Scientist: Which surface of the target does this nanobody cover?

Colleague: On this BON domain-containing protein from Geodermatophilus obscurus, it covers one face of a helix, the following loop and a neighbouring strand. The structures and the effect of every swap are inferred from computer predictions, not measured.

Scientist: The target sequence is: MSEMSTDRSPELGQYEIRLEGRLHSRWAAWFDGMSLTNESDGTTVLSGPVVDQAALHGLLQKVRDAGLPLISVAQVDPPRPMCPAPSLADPSTHTGRST

The starting nanobody, numbered sequentially rather than by an antibody scheme, is: EVQLVESGGGLVQPGGSLRLSCTTSTSMSNIFEAGWYRQAPGKQRELVASIISDGSTKYADSMKGRFTISRDNARNTVFLEMNNLTTEDTAVYYCNAFVQFTPHYYKSYWGQGTQVTVSS

Here is the predicted structure of the unmutated complex.
């Protein structure tokens, strides 16, 4: 998605990768650059920057090797377009009213 | 919404074989990883086998080479061939698919499960 090919922002995207179950903290070294958090609901979240698709798939393969089911992957701070969609990105954030 | 429908479970004698099938409502090209998990009464759900988009497979150590996972992209189907079954293989078997919707968004889906019962 490069329609808003403005280079305003990050070279790295932030991702959350969710797994069902808990990983022992010793697995943290396998996921360089990612924070590993065991959630109270019994899931594990890996959070952090991922530079490209190949790196993302490499992380997913490492998760697969850990043996826990993948729940989801989502980008949490994607590169932002300059031109927001009419309804969602109405420049109201630009014009900042009585926020 | 992705739907997964398992079939092929049933009752089999020890030493017997079964082939499970899981048909997906999305193209196999959208699936990063598909697999089979099982859950016996009173136990946690555990991986049986999985296959990723590049064709590589993974099996739980307890399968001891008795199970084979494969996929048929033309039929949007994932198979689990189970051989030399024992009573310890009795469980509900669930199909799982980790689906890529965009380069940045993936989500897991589960079937309803199919019962496998190994009993003499």

Its CDR1 residue Glu33 forms a salt bridge with target Arg64. What does Glu33→Pro do?

Colleague: The predicted effect is negative. Proline still touches Arg64 but cannot pair with its charge, and its ring may strain the backbone.

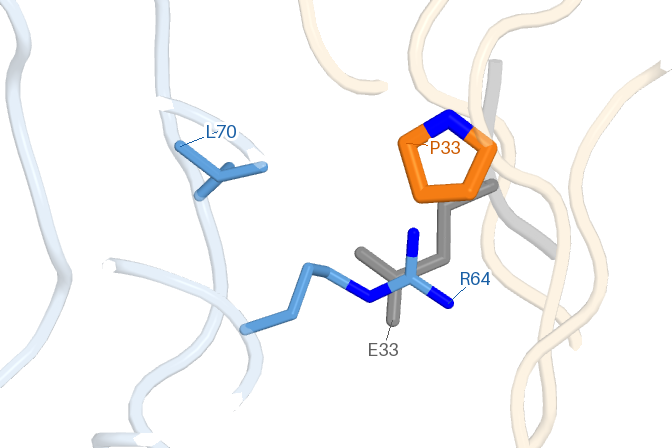
Glu33→Pro near target Arg64 and Leu70, with the old side chain gray, the new orange and the target blue. Dashes in these pictures mark polar contacts in a single prediction; the text counts only contacts that most of the models share.

Scientist: What about Glu33→Thr/Phe98→Leu? In CDR3, Phe98 rests against target Leu60 and Leu70 through Val73.

Colleague: A predicted gain makes this the current lead. Thr33 only grazes Arg64, and Leu98 keeps just Leu70. The salt bridge seems dispensable, though these sparser contacts don't explain the improvement.

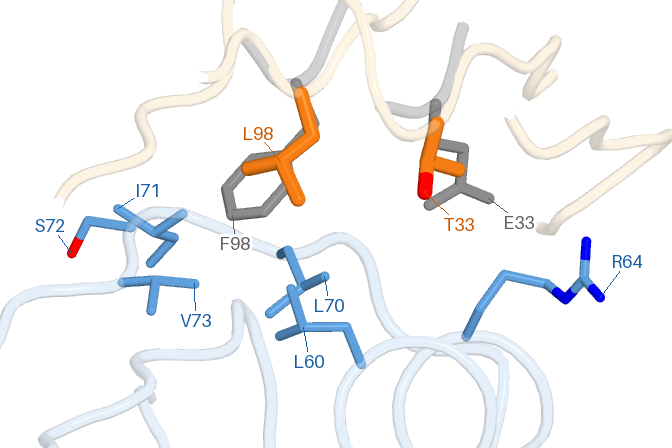
Glu33→Thr/Phe98→Leu with target Leu60, Arg64 and Leu70 through Val73.

Scientist: Binder Ser108 hydrogen-bonds to the backbone of target Leu70 and Ile71. How does Ser108→Gly fare?

Colleague: It is predicted to boost binding and is kept. The backbone bond to Ile71 survives, while framework Leu47 and Trp110 gain contacts with target Gly67 and Glu20, respectively. Removing the side chain may let the nanobody settle closer.

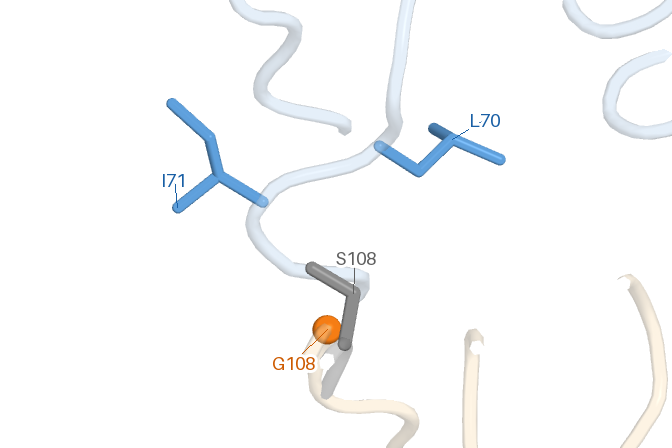
Ser108→Gly beside target Leu70 and Ile71.

Scientist: And Ser50→Trp, where CDR2 meets target Arg64?

Colleague: That brings a predicted loss. Tryptophan still touches Arg64, but binder Ile52 and Lys58 lose packing on the helix, although Lys58 gains a salt bridge to target Asp65. The bulky ring probably displaces its neighbours.

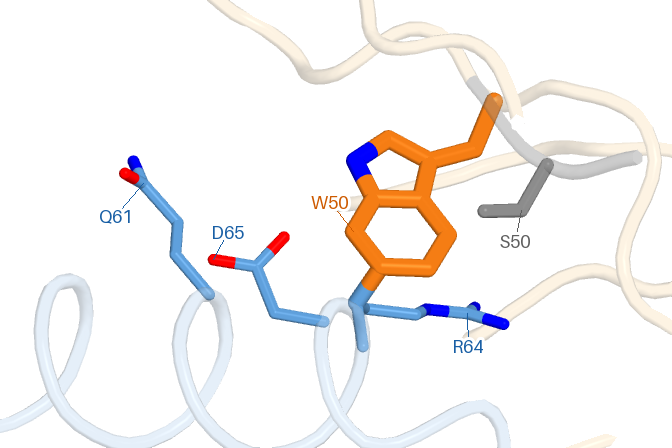
Ser50→Trp with target Gln61, Arg64 and Asp65.

Scientist: Next is Leu98→Lys/Tyr106→Phe. Leu98 touches target Leu70. Tyr106 hydrogen-bonds to target Gln53 and His57, lies against Leu56, Leu60 and Val73, and pairs with Val73's backbone.

Colleague: The predicted loss is large, with no reliable placement of the nanobody. Burying lysine's charge or removing tyrosine's hydroxyl could each be responsible.

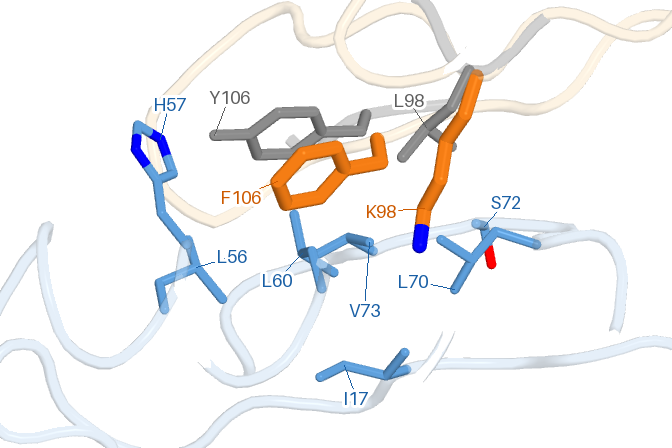
Leu98→Lys/Tyr106→Phe laid onto the earlier pose, near target His57, Leu60 and Leu70.

Scientist: What of Ser56→Lys/Pro103→Arg? Ser56 makes two hydrogen bonds with target Arg64, and Pro103's backbone bonds to target Gln53.

Colleague: Predicted binding is essentially unchanged, so the current lead stays. Both backbone bonds persist, which may explain the tolerance for different side chains.

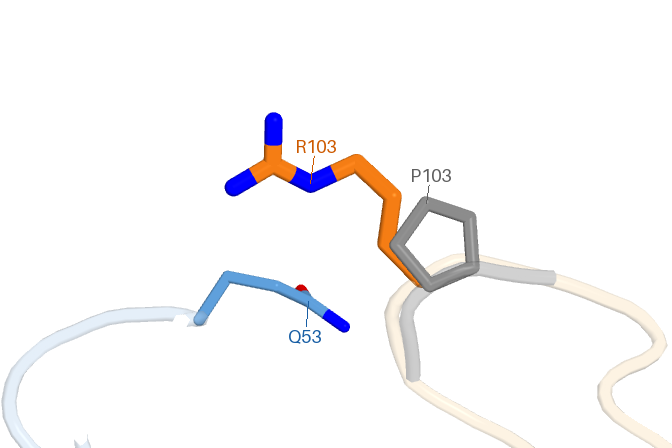
Pro103→Arg beside target Gln53.

Scientist: How about Leu98→Ile/Tyr106→Gln, changing the residues against target Leu70 and the patch around Leu60?

Colleague: The predicted effect is strongly negative, and no dependable pose emerges. Glutamine can hydrogen-bond but probably cannot replace the ring's packing; isoleucine's branching may also matter.

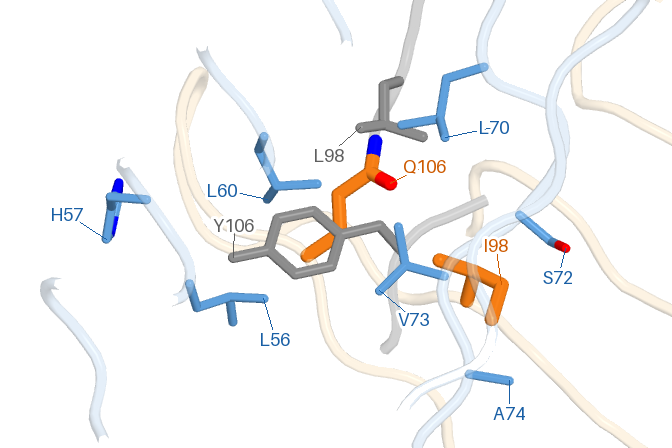
Leu98→Ile/Tyr106→Gln with target Leu56, Leu60, Leu70 and Val73.

Scientist: Then comes Ile51→Glu/Ser56→Pro/Phe101→Leu. Ile51 grazes target Arg64, Ser56 bonds to it, and Phe101 has no consistent contact.

Colleague: The predicted effect is positive, and all three join the current lead. Pro56 keeps the backbone bond to Arg64 and adds packing against target Gln61, while binder Ser50 gains a backbone bond to Arg64. Glu51 and Leu101 add no contacts. A better-seated CDR2 may outweigh contacts lost at binder Pro103 and Trp110, but no single swap can take credit.

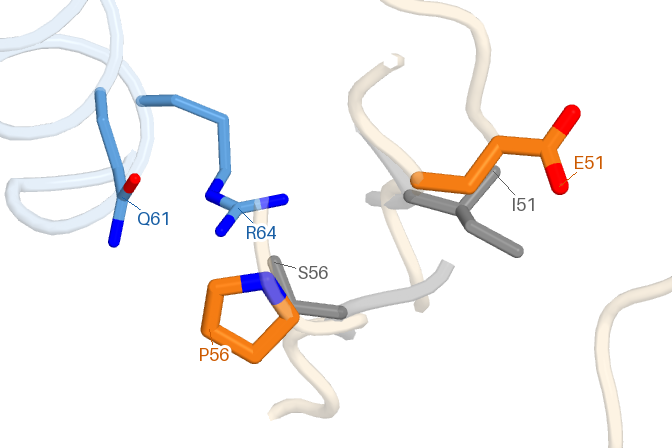
Ile51→Glu/Ser56→Pro near target Gln61 and Arg64.

Scientist: What happens with Phe32→His/Ser50→Glu/Asp54→Tyr? Phe32 covers target His57 and Leu60, Ser50 meets target Arg64, and Asp54 has no steady partner.

Colleague: Together they are predicted to diminish binding sharply. Glu50 forms a salt bridge with Arg64 and His32 bonds to His57, but His32 leaves Leu60 and binder Tyr106 loses both side-chain hydrogen bonds. The new polar contacts apparently cannot compensate.

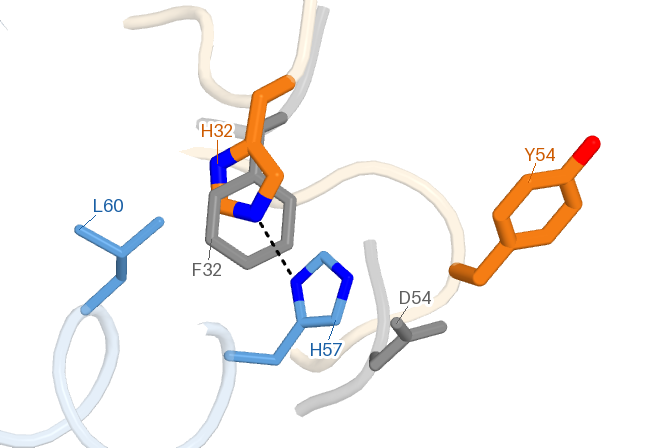
Phe32→His/Asp54→Tyr with target His57 and Leu60.

Scientist: And Asp54→Asn/Leu98→Phe/Tyr106→Lys? Of these, Leu98 touches target Leu70, and Tyr106 spans the helix and strand.

Colleague: This gives a large predicted loss and an uncertain pose. Phe98 is accommodated in the starting design, so suspicion falls on lysine's charge entering a hydrophobic patch, though the trial doesn't isolate it.

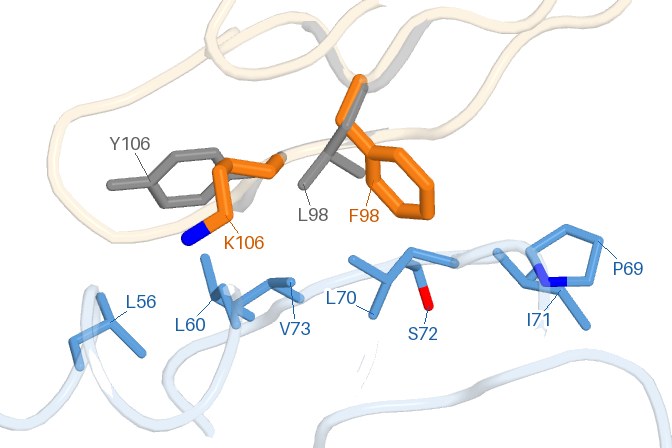
Leu98→Phe/Tyr106→Lys laid onto the earlier pose, near target Leu56, Leu60 and Val73.

Scientist: Tyr106 and Gly108 pair with the backbone of target Val73 and Ile71. What follows from Tyr106→Leu/Gly108→Arg?

Colleague: A strongly negative predicted effect. The nanobody sits differently, with Leu106 on target Trp30 and Arg108 bonding to target Asp65's backbone. Either swap could disrupt the strand pairing.

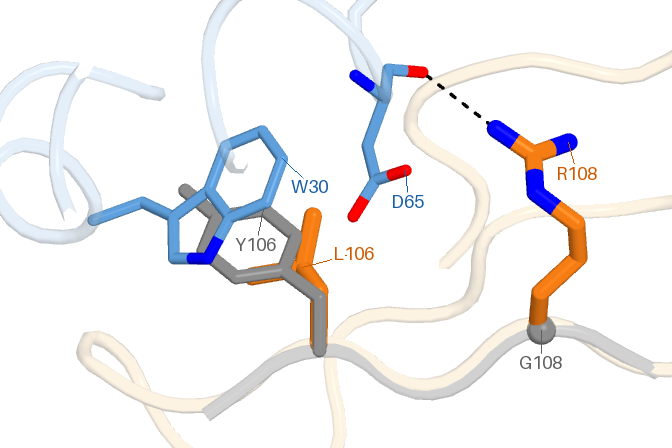
Tyr106→Leu/Gly108→Arg in an overlay of both binders, with target Trp30 and Asp65.

Scientist: Consider Phe32→Val/His104→Ser/Tyr106→Gln. Phe32 and Tyr106 share target His57 and Leu60, while His104 bonds to target Tyr15 and Gln75.

Colleague: These are predicted to diminish binding greatly, leaving no trustworthy pose. Removing three rings at once probably strips away too much packing.

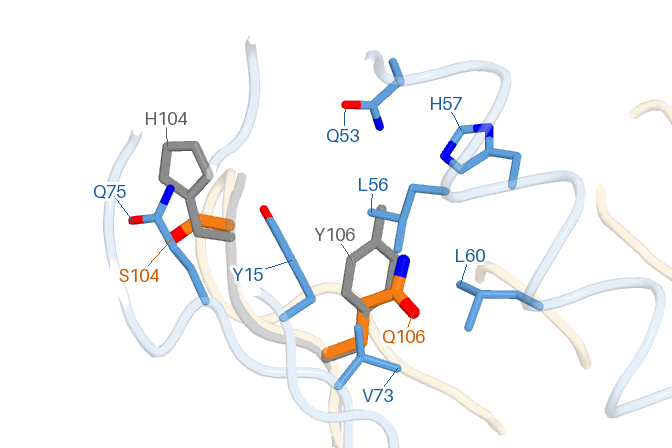
His104→Ser/Tyr106→Gln laid onto the earlier pose, near target Tyr15, His57, Leu60 and Gln75.

Scientist: What about Gly108→Thr alone, at the backbone bond to target Ile71?

Colleague: The predicted loss is large. The pose changes, and Thr108 has no lasting target contact. Serine fits here and glycine does better, so there is probably too little room for a branched side chain.

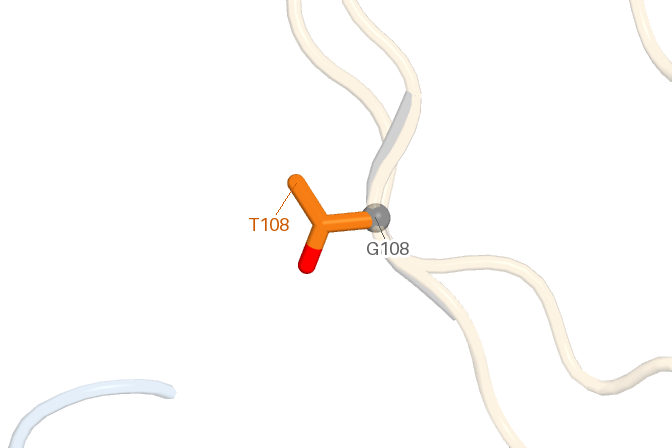
Gly108→Thr in an overlay of both binders.

Scientist: And Phe32→Trp/Gly55→Asn? Phe32 lies on target His57 and Leu60, and Gly55 brushes target Gln61.

Colleague: Here the predicted effect is negative. Those contacts remain, but binder Tyr106 loses its bonds to target Gln53 and His57 and its packing on Leu56. The larger ring may crowd the tyrosine, though Asn55 could contribute.

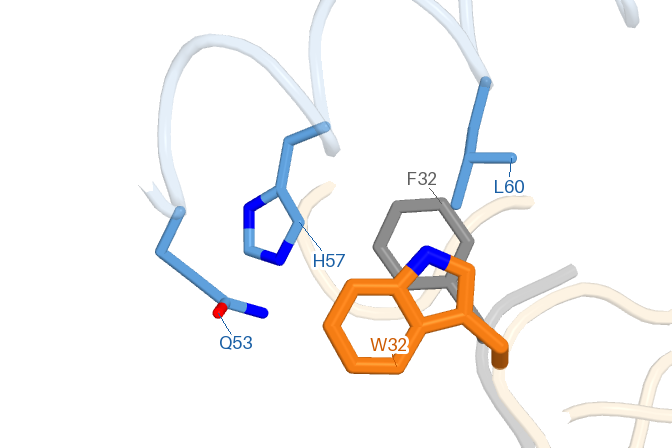
Phe32→Trp beside target Gln53, His57 and Leu60.

Scientist: Binder Pro56 rests against target Gln61 and bonds to Arg64. How does Pro56→Glu compare?

Colleague: It is predicted to diminish binding. Glu56 hydrogen-bonds to Gln61 and keeps the backbone bond, but binder Ser50 loses its bond to Arg64, and Tyr106 its bond to target His57. Proline's rigidity may help hold CDR2 in place.

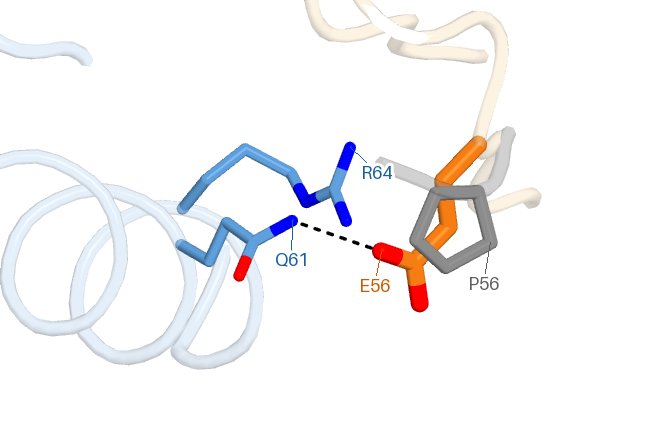
Pro56→Glu with target Gln61 and Arg64.

Scientist: Nearby, binder Ile52 lies against target Gln61 and Arg64. What does Ile52→His do?

Colleague: It produces a large predicted loss. Histidine keeps both contacts and adds a hydrogen bond to Arg64, yet binder Ser50 loses its hold on that arginine. Isoleucine's nonpolar shape may seat Arg64 better, although the contacts hardly explain so large an effect.

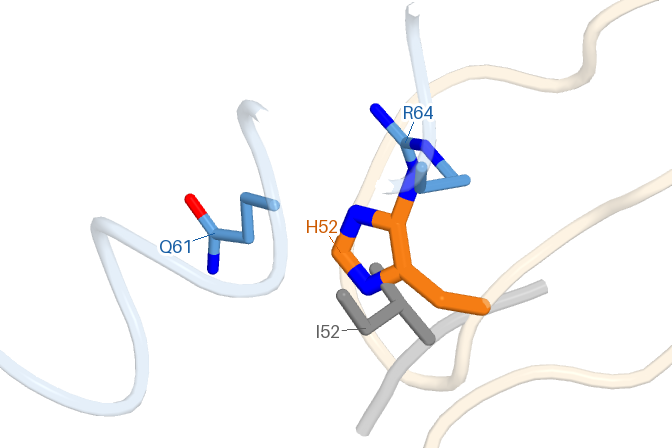
Ile52→His beside target Gln61 and Arg64.

Scientist: What of Lys58→Arg/Leu98→Gln? Lys58 touches target Arg64 and Asp65, and Leu98 touches target Leu70.

Colleague: The predicted effect is strongly negative. In an altered pose, Arg58 meets target Gly67 and Gln98 meets target Trp30. Polar glutamine may suit the Leu70 surface poorly, but the two swaps aren't separated.

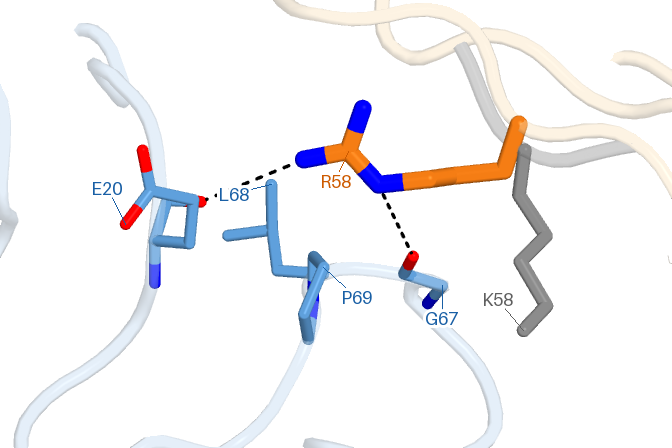
Lys58→Arg in an overlay of both binders, with target Glu20 and Gly67 through Pro69.

Scientist: And Tyr106→Leu by itself, where the ring bridges the target's helix and Val73?

Colleague: That alone is predicted to diminish binding severely. The nanobody shifts, putting Leu106 against target Trp30. Hydrophobicity seems insufficient without tyrosine's reach, flat ring and hydroxyl.

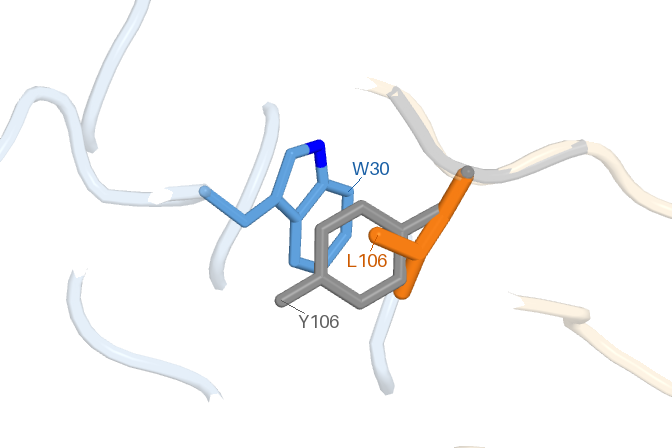
Tyr106→Leu in an overlay of both binders, with target Trp30.

Scientist: Which design comes out best overall?

Colleague: The one carrying Glu33→Thr/Ile51→Glu/Ser56→Pro/Phe98→Leu/Phe101→Leu/Ser108→Gly. It shows a large predicted gain over the start and a confidently modelled interface.

Its sequence is: EVQLVESGGGLVQPGGSLRLSCTTSTSMSNIFTAGWYRQAPGKQRELVASEISDGPTKYADSMKGRFTISRDNARNTVFLEMNNLTTEDTAVYYCNALVQLTPHYYKGYWGQGTQVTVSS

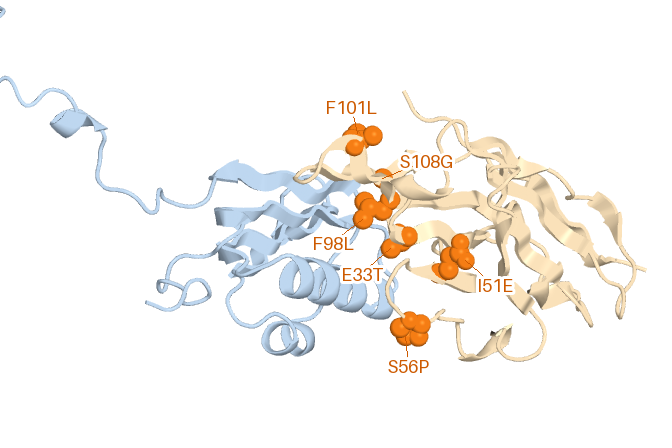
The final complex, with the target pale blue, the binder pale orange and side chains that differ from the start as orange spheres.

Scientist: So what does this target want from a binder?

Colleague: The predictions favor a CDR3 that pairs with the target's strand, joining binder His104, Tyr106 and Gly108 to the backbone of target Gln75, Val73 and Ile71. Position 106 prefers tyrosine, which covers hydrophobic residues while hydrogen-bonding to the helix; every trial replacing it fares far worse. Position 108 does best with no side chain.

Around that core, they favor nonpolar packing: binder Phe32 on target His57 and Leu60, Leu98 on target Leu70, and Ile52 and Pro56 around target Gln61 and Arg64, with a small serine at 50. The evidence for 32 and 98 comes only from combined swaps. Framework Tyr37, Leu47 and Trp110 cover the target's loop, and Arg45 pairs with target Glu20.

They disfavor bulk at 50 or 108, proline at 33, and polar replacements for the packing residues. In these models, an added hydrogen bond or salt bridge repeatedly fails to make up for disturbing its neighbours.